# Nanobody substitutions against Chromadorea protein kinase C

Target, protein kinase C from Chromadorea (possibly a single domain): MSQLFNGHLKIRLIEAVDIRPTEWSKRFNNNNGAENILLDSYVNIDCDDEYHIGQSSTKPKTNHPIWNEEFQYEVHEGKIMGFSVFHDCALPPDDFVANCRLYFSDLNISTPQDVWIDLEPHGRLHVVIEIKGDLVLEG

Starting nanobody, numbered sequentially like the target: EVQLVESGGGLVQTGDSLRLSCAASGSISGIKLMAWFRQAPGKQRELVARVASDGSTDYADFAKVRFTISRDTAKQTVYLQMSSLRPEDTAVYYCAVLKGFREYWGQGTQVTVSS

Predicted starting complex, target first:
Amino acid sequence: MSQLFNGHLKIRLIEAVDIRPTEWSKRFNNNNGAENILLDSYVNIDCDDEYHIGQSSTKPKTNHPIWNEEFQYEVHEGKIMGFSVFHDCALPPDDFVANCRLYFSDLNISTPQDVWIDLEPHGRLHVVIEIKGDLVLEG
Amino acid sequence: EVQLVESGGGLVQTGDSLRLSCAASGSISGIKLMAWFRQAPGKQRELVARVASDGSTDYADFAKVRFTISRDTAKQTVYLQMSSLRPEDTAVYYCAVLKGFREYWGQGTQVTVSS
């Protein structure tokens, strides 16, 4: 049994720490990979893997990007909010770096929540999330 | 959820060609990136090629000349055309998909290239 959220979502995307290249990057393998590769990172934010909420600016040449960017979105029957970190490549496609997810049902209604979320496979993401609306049971 | 099924692997000889297929099913809208990886015995898994939703592609250096990745968006199927195969291409080949904030992986298909 799952809960779905209807209402207004505010996200402040603050920062990430300890991010690094993954096997999705050609530079991940030991062949001539830079040991201290710095990322030009941005974050995509999606609802339920399908609905785009927003995309941050790229913060160049740092594994501690600080965005401090805000996003707002009207959620209709949303279950999961997801964050995907990418390295902004000079030529596409971009490199996947890390992701995490947060269930709307795990959040308090109408109270901003300052949280650190573990990124897979490495790092942590710092966000402030506020939802105003209702959680209802699916089905 | 996305389910991935690889096919097309097998035993071939040096110099042969082989086409791998990976069919995605389930909740397949919004797939951003599809890729082939491979893992040879005793080695770390490595990227072979990737294709984004806008059609852009990228290849590992060893694959640039001999392999081609392509995508059929109507079927959400990704292919890896391999030519001029060599014994060092022997590996389990994995299909992977990035959709939204999740990675999905197939179970792999074995490619064995004999001398």
């Amino acid at each position: 049994m799952s809960q779905l959220f209807n209402g207004h979502l505010k996200i402040r995307l603050i920062e990430a720490v300890d991010i690094r290249p993954t096997e999705w990057s050609k530079r991940f393998n030991n062949n001539n990979g830079a040991e201290n590769i710095l990322l030009d990172s941005y974050v995509n934010i999606d609802c339920d893997d399908e609905y785009h909420i927003g995309q941050s600016s790229t913060k160049p040449k740092t594994n501690h990007p600080i965005w401090n960017e805000e996003f707002q979105y009207e959620v209709h029957e949303g279950k999961i909010m997801g964050f995907s970190v990418f390295h902004d490549c000079a030529l596409p496609p971009d490199d996947f770096v890390a992701n995490c997810r947060l269930y709307f049902s795990d959040l308090n209604i109408s109270t901003p929540q300052d949280v650190w979320i573990d990124l897979e496979p490495h790092g942590r993401l710092h966000v402030v999330i506020e939802i105003k609306g209702d959680l209802v049971l699916e089905g | 959820e996305v389910q991935l099924v690889e096919s097309g692997g097998g035993l071939v000889q040096t110099g042969d060609s082989l086409r791998l297929s990976c069919a995605a099913s389930g909740s397949i809208s919004g797939i951003k990136l599809m890729a082939w990886f491979r893992q040879a015995p005793g080695k770390q898994r490595e990227l072979v090629a990737r294709v984004a939703s806008d059609g852009s592609t990228d290849y590992a250096d060893f694959a640039k000349v001999r392999f081609t990745i392509s995508r059929d968006t109507a079927k959400q199927t990704v292919y890896l055309q391999m030519s001029s195969l060599r014994p060092e291409d022997t590996a389990v080949y994995y299909c992977a998909v990035l959709k939204g904030f999740r990675e999905y992986w197939g179970q792999g298909t074995q490619v064995t290239v004999s001398s």

All structures and outcomes here are model predictions, unverified by experiment.

## Step 1: p.Met34Ala + p.Gly100Ser

Binder Met34 (CDR1) has no steady contact, while Gly100 (CDR3) hydrogen-bonds through its backbone to target Ser84. Is this pair predicted to improve on the starting design?

Prediction: Yes, and it becomes the incumbent. Ala34 only grazes target Trp24, whereas Ser100 packs against target Asp46 and hydrogen-bonds to Asp49. A hydroxyl plausibly suits this acidic patch, but neither substitution is tested alone.

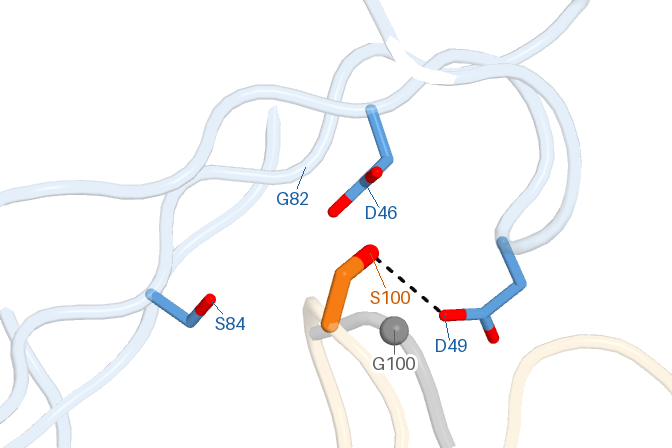
Binder p.Gly100Ser near target Asp46, Asp49, Gly82 and Ser84, with the old residue gray, the new orange and the target blue. These views use one predicted model apiece and draw its polar contacts as dashes; only those that persist from model to model count as bonds in the text.

## Step 2: p.Val97Trp

Binder Val97 (CDR3) only brushes target Trp24. Does tryptophan raise, lower or preserve predicted binding?

Prediction: It preserves it, and the incumbent stays. The large ring makes no closer contact, so it probably points away from the interface.

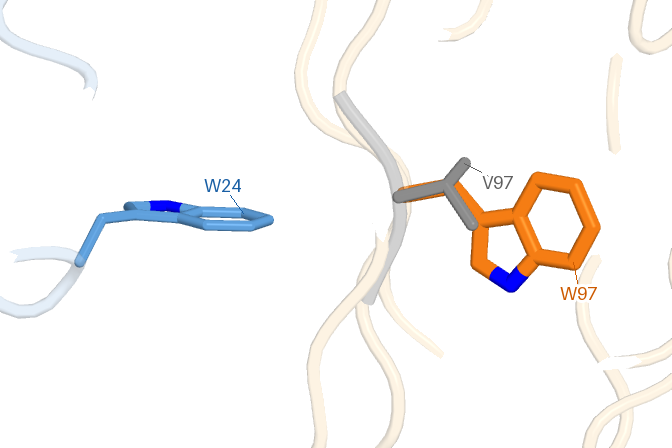
Binder p.Val97Trp beside target Trp24.

## Step 3: p.Thr57Asn

Binder Thr57 (CDR2) grazes target Pro92 and Pro93. What does asparagine do to computed affinity?

Prediction: Nothing meaningful, so Thr57 remains. Asn57 is equally peripheral, apparently finding no partner for its amide.

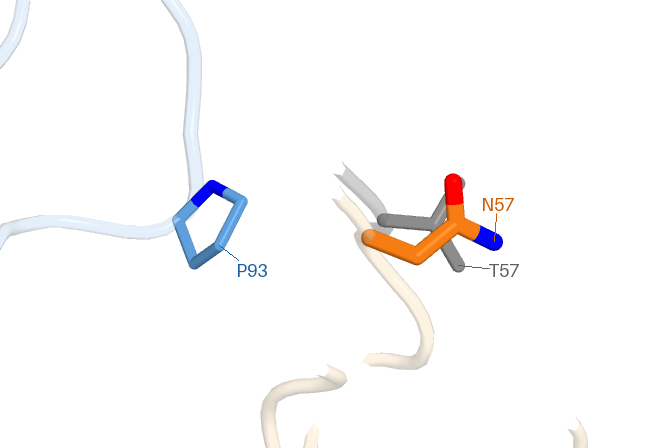
Binder p.Thr57Asn beside target Pro93.

## Step 4: p.Leu98Pro

Binder Leu98 (CDR3) rests against target Trp24, Phe86 and Phe96. With proline here, should we expect improvement?

Prediction: No, expect a steep decline, and Leu98 stays. Pro98 reaches only Trp24 and Phe96, and binder Lys32 and Lys99 lose their salt bridges to target Asp46 and Asp49. Proline's constrained backbone may distort the loop.

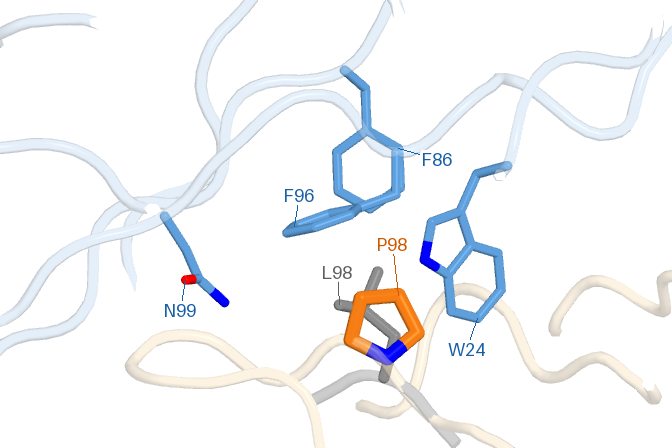
Binder p.Leu98Pro among target Trp24, Phe86, Phe96 and Asn99.

## Step 5: p.Ala96Phe + p.Leu98Phe

In CDR3, binder Ala96 sits against target Trp24, and Leu98 meets the whole aromatic cluster. Could two phenylalanines boost modelled binding?

Prediction: No, they likely reduce it sharply, and both are dropped. The model cannot place this variant reliably. Crowding around Trp24 is plausible, though either ring could be responsible.

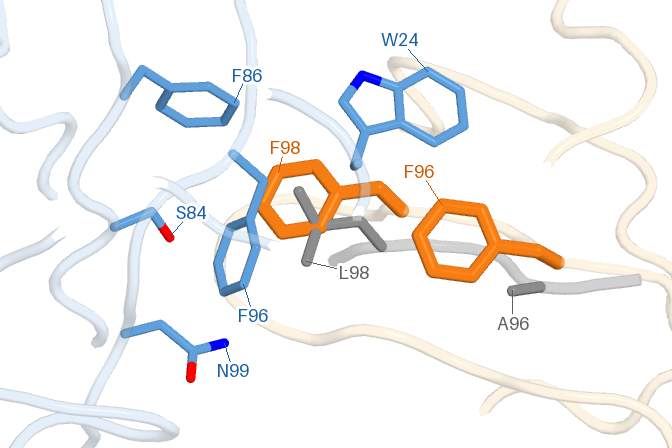
Binder p.Ala96Phe + p.Leu98Phe with target Trp24, Ser84, Phe86, Phe96 and Asn99.

## Step 6: p.Leu98Ile

Binder Leu98 still contacts target Trp24, Phe86 and Phe96. Is its isomer predicted to improve on the incumbent?

Prediction: Yes, and Ile98 is carried forward. It keeps Trp24 and Phe96 without Phe86, while binder Lys99 gains a backbone hydrogen bond to target Asn99. Branching near the backbone may favor an extended loop while retaining hydrophobic packing.

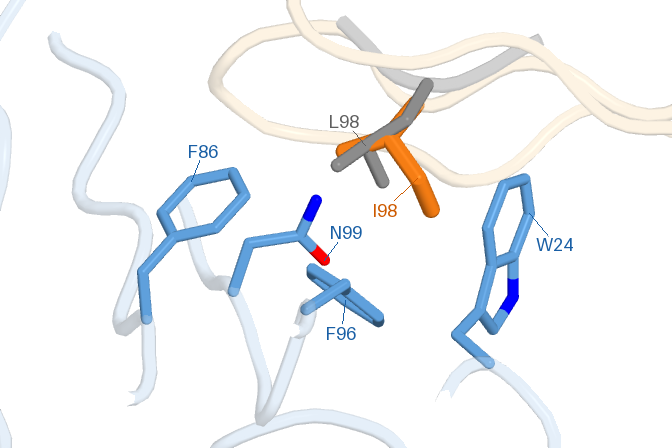
Binder p.Leu98Ile among target Trp24, Phe86, Phe96 and Asn99.

## Step 7: p.Ala52Gly + p.Ile98Leu

Binder Ala52 (CDR2) lies against target Pro93, and Ile98 against target Trp24 and Phe96. Does this pair raise, lower or preserve predicted binding?

Prediction: It lowers it, and the incumbent stands. Gly52 scarcely reaches Pro93, Leu98 regains target Phe86, and binder Lys99 loses its salt bridge to target Asp49. Reversing step 6 probably contributes, while glycine's share is unknown.

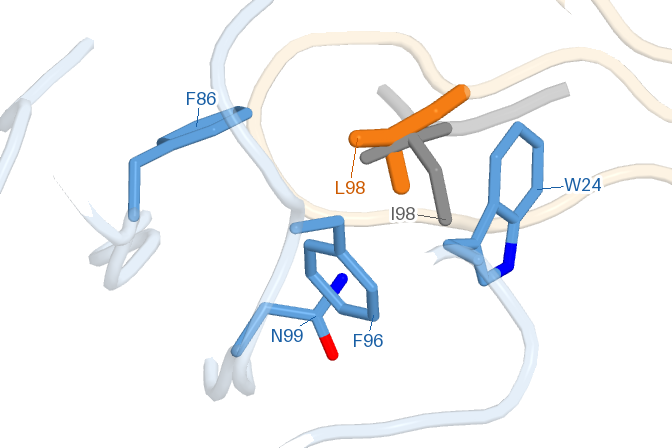
Binder p.Ile98Leu among target Trp24, Phe86, Phe96 and Asn99.

## Step 8: p.Lys32Leu + p.Arg50Tyr

Binder Lys32 (CDR1) forms a salt bridge with target Asp46 and touches Phe86. Binder Arg50 (CDR2) pairs with target Asp95, contacts Pro93 and hydrogen-bonds to Trp24's backbone. What does replacing both do to computed affinity?

Prediction: It falls sharply, so neither is kept. Leu32 retains Phe86, and Tyr50 retains Pro93 while hydrogen-bonding to target Lys26 and Asp95. Both salt bridges vanish, a likely cost on this acidic surface, but the two effects cannot be separated.

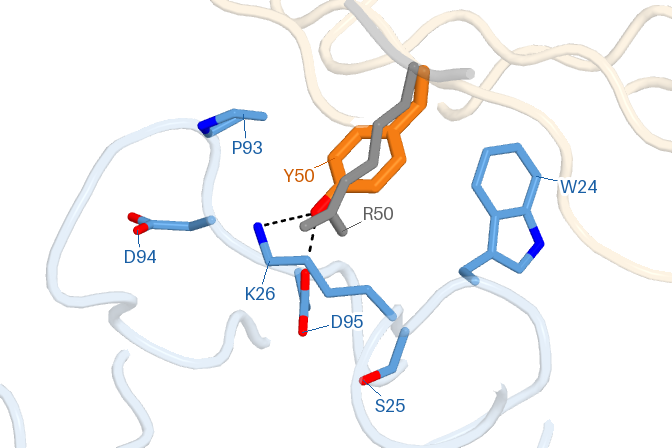
Binder p.Arg50Tyr near target Trp24, Lys26, Pro93 and Asp95.

## Step 9: p.Val97Ile

Binder Val97 has only marginal contact with target Trp24. Should we expect isoleucine to help?

Prediction: No, expect no meaningful change, and Val97 stays. Like tryptophan, isoleucine just skims Trp24, suggesting that extra bulk here goes unused.

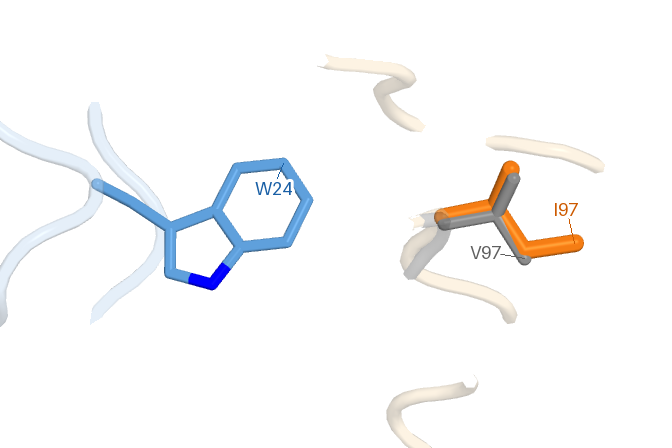
Binder p.Val97Ile beside target Trp24.

## Step 10: p.Ala96Leu

Binder Ala96 presents its methyl group to target Trp24. Could leucine strengthen modelled binding?

Prediction: No, it likely weakens it greatly, and Ala96 stays. Leu96 still meets Trp24, but binder Trp105 loses target Glu23 and hydrogen bonds along CDR3 rearrange. The space seems to fit only a small side chain, consistent with step 5.

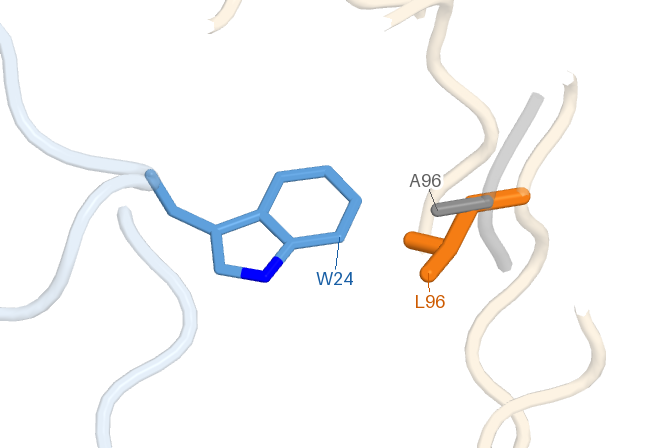
Binder p.Ala96Leu beside target Trp24.

## Step 11: p.Ala34Leu

Binder Ala34 is barely within reach of target Trp24. Is leucine predicted to be an improvement?

Prediction: No, roughly equal, so Ala34 remains. Leu34 makes no firmer contact, suggesting that size here matters little to the interface.

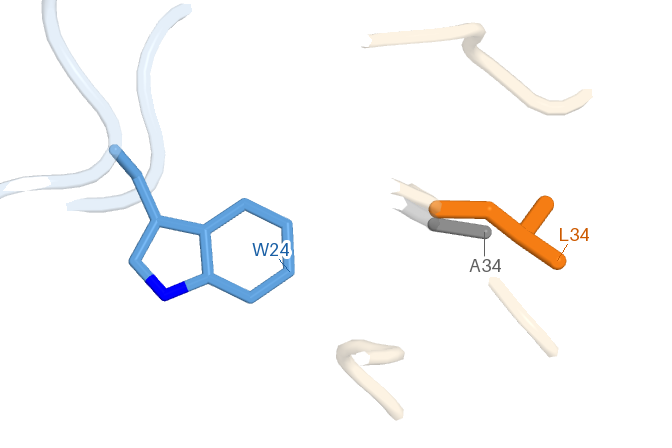
Binder p.Ala34Leu beside target Trp24.

## Step 12: p.Ser29Pro

Binder Ser29 (CDR1) hydrogen-bonds to target Glu50. Does proline raise, lower or preserve predicted binding?

Prediction: It preserves it, and Ser29 stays. Pro29 leans against Glu50 instead, so the hydrogen bond appears replaceable by simple packing.

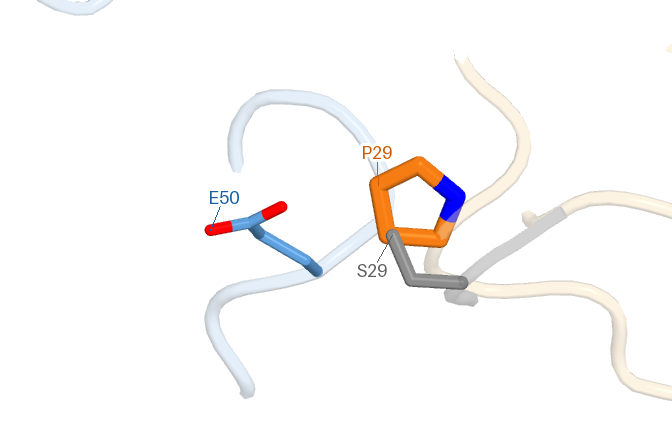
Binder p.Ser29Pro beside target Glu50.

## Step 13: p.Arg50Ile

Binder Arg50 engages target Asp95, Pro93 and the Trp24 backbone. What does isoleucine do to computed affinity?

Prediction: It holds steady, and Arg50 is retained. Ile50 packs against Trp24, and binder Leu33 picks up target Phe86 and Phe96, perhaps offsetting the lost salt bridge. Losing that bridge alone therefore seems unlikely to explain step 8.

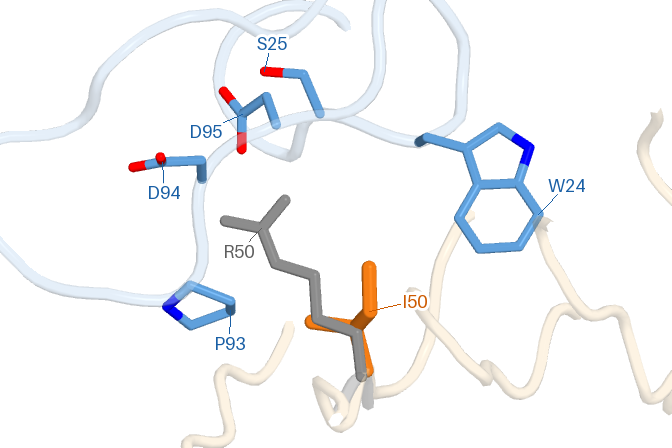
Binder p.Arg50Ile near target Trp24, Pro93 and Asp95.

## Step 14: p.Ser56Ala

Binder Ser56 (CDR2) rests on target Pro92. Should we expect alanine to improve the binder?

Prediction: No, expect little change, and Ser56 stays. Ala56 touches both target Pro92 and Pro93, and the hydroxyl seems dispensable against these nonpolar rings.

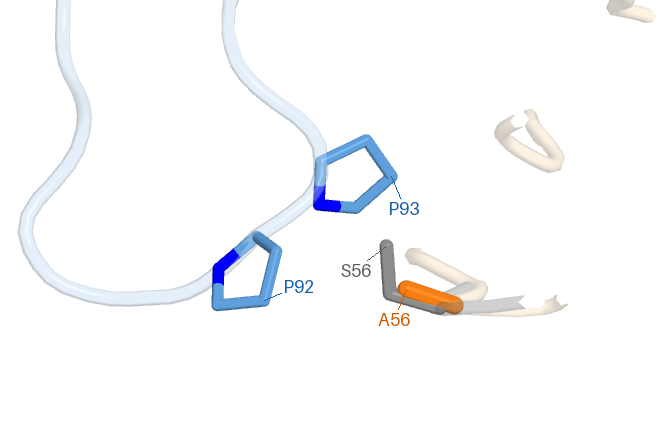
Binder p.Ser56Ala beside target Pro92 and Pro93.

## Step 15: p.Ile98Gly + p.Glu103Trp

Binder Ile98 contacts target Trp24 and Phe96. Binder Glu103 (CDR3) also touches Trp24, near the like charge of target Glu23. Could this pair boost modelled binding?

Prediction: No, it likely reduces it severely, and the incumbent stands. No dependable bound arrangement emerges. Glycine removes a hydrophobic anchor and tryptophan may crowd the site, but neither is isolated.

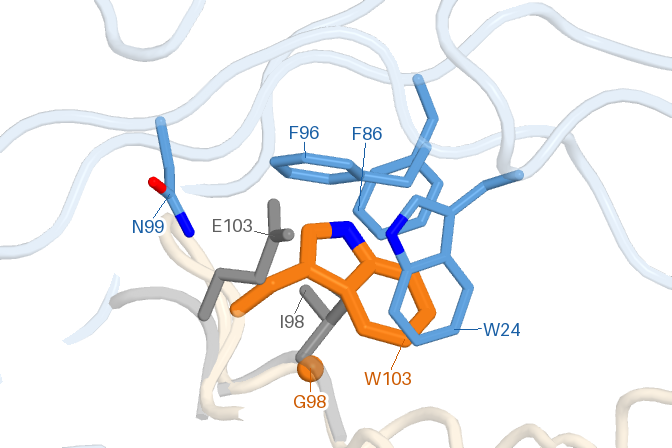
Binder p.Ile98Gly + p.Glu103Trp laid onto the incumbent's pose, with target Trp24, Phe86, Phe96 and Asn99.

## Step 16: p.Phe101His

Binder Phe101 (CDR3) lies against target Asp49, Ile80 and Arg101, with a backbone hydrogen bond to that arginine. Is histidine predicted to improve on the incumbent?

Prediction: Yes, and it becomes the new incumbent. His101 keeps those contacts and adds side-chain and backbone hydrogen bonds to Asp49. Binder Ser100 redirects its hydroxyl from Asp49 to target Asp46 and the Gly82 backbone. A polar ring probably suits these charged surroundings better.

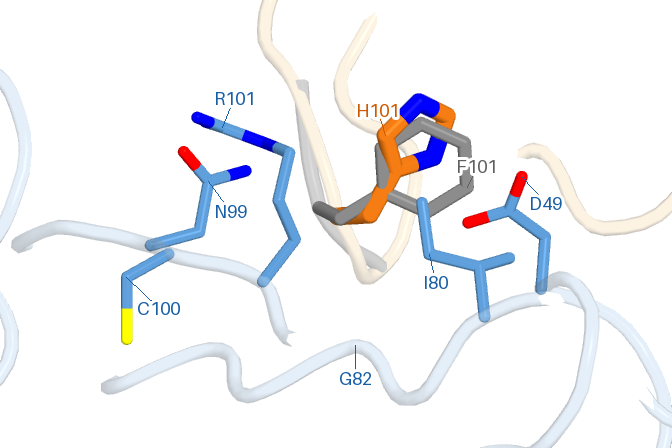
Binder p.Phe101His near target Asp49, Ile80, Gly82 and Arg101.

## Step 17: p.Ser56Phe

Binder Ser56 contacts only target Pro92. Does phenylalanine raise, lower or preserve predicted binding?

Prediction: It preserves it, so Ser56 remains. Phe56 also reaches target Pro93, which binder Ala52 gains and Arg50 loses. Packing seems merely redistributed.

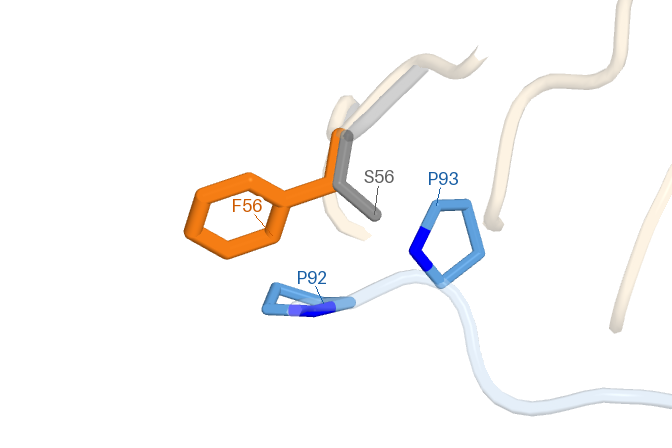
Binder p.Ser56Phe beside target Pro92 and Pro93.

## Step 18: p.Ala52Gly + p.Ser56Pro

In this incumbent, binder Ala52 only grazes target Pro93, while Ser56 sits on target Pro92. What does this pair do to computed affinity?

Prediction: Nothing meaningful, and the incumbent stays. Gly52 and Pro56 make the same contacts, suggesting a tolerant edge and pointing toward Leu98 as the likelier cause in step 7.

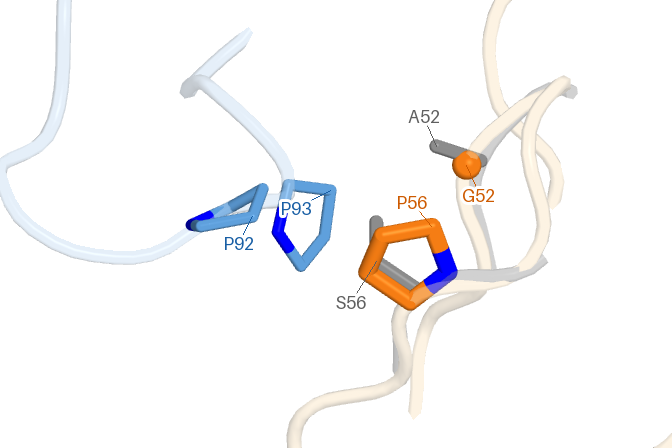
Binder p.Ala52Gly + p.Ser56Pro beside target Pro92 and Pro93.

## The final design and what the target wants

The best design comes from step 16 and carries p.Met34Ala + p.Leu98Ile + p.Gly100Ser + p.Phe101His. It is predicted to bind far better than the start, with a confidently modelled interface.

Final nanobody: EVQLVESGGGLVQTGDSLRLSCAASGSISGIKLAAWFRQAPGKQRELVARVASDGSTDYADFAKVRFTISRDTAKQTVYLQMSSLRPEDTAVYYCAVIKSHREYWGQGTQVTVSS

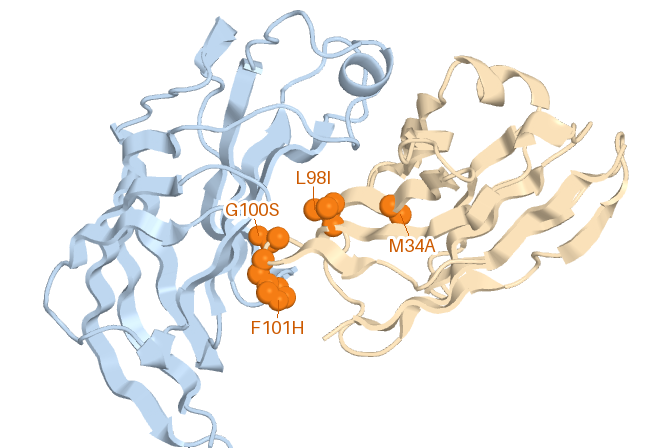
The final complex, with the target pale blue, the binder pale orange and the changed side chains as orange spheres.

The predictions favor a close hydrophobic fit around target Trp24 and Phe96: small alanine at binder position 96 and isoleucine at 98. Binder Leu33, Ala35 and Phe37 also surround Trp24, though they are never varied.

At target Asp46 and Asp49, they favor hydrogen-bond donors and positive charge. Binder His101 helps on its own, Ser100 arrives in a successful pair, and Lys32 and Lys99 supply salt bridges whose individual worth is untested. Binder position 50 accepts either arginine reaching target Asp95 or isoleucine against Trp24.

The substitutions tried at binder positions 29, 56, 57 and 97, and leucine at 34, bring no predicted gain. The predictions argue against bulk at 96, proline at 98, and the pairs p.Ala96Phe + p.Leu98Phe, p.Lys32Leu + p.Arg50Tyr and p.Ile98Gly + p.Glu103Trp.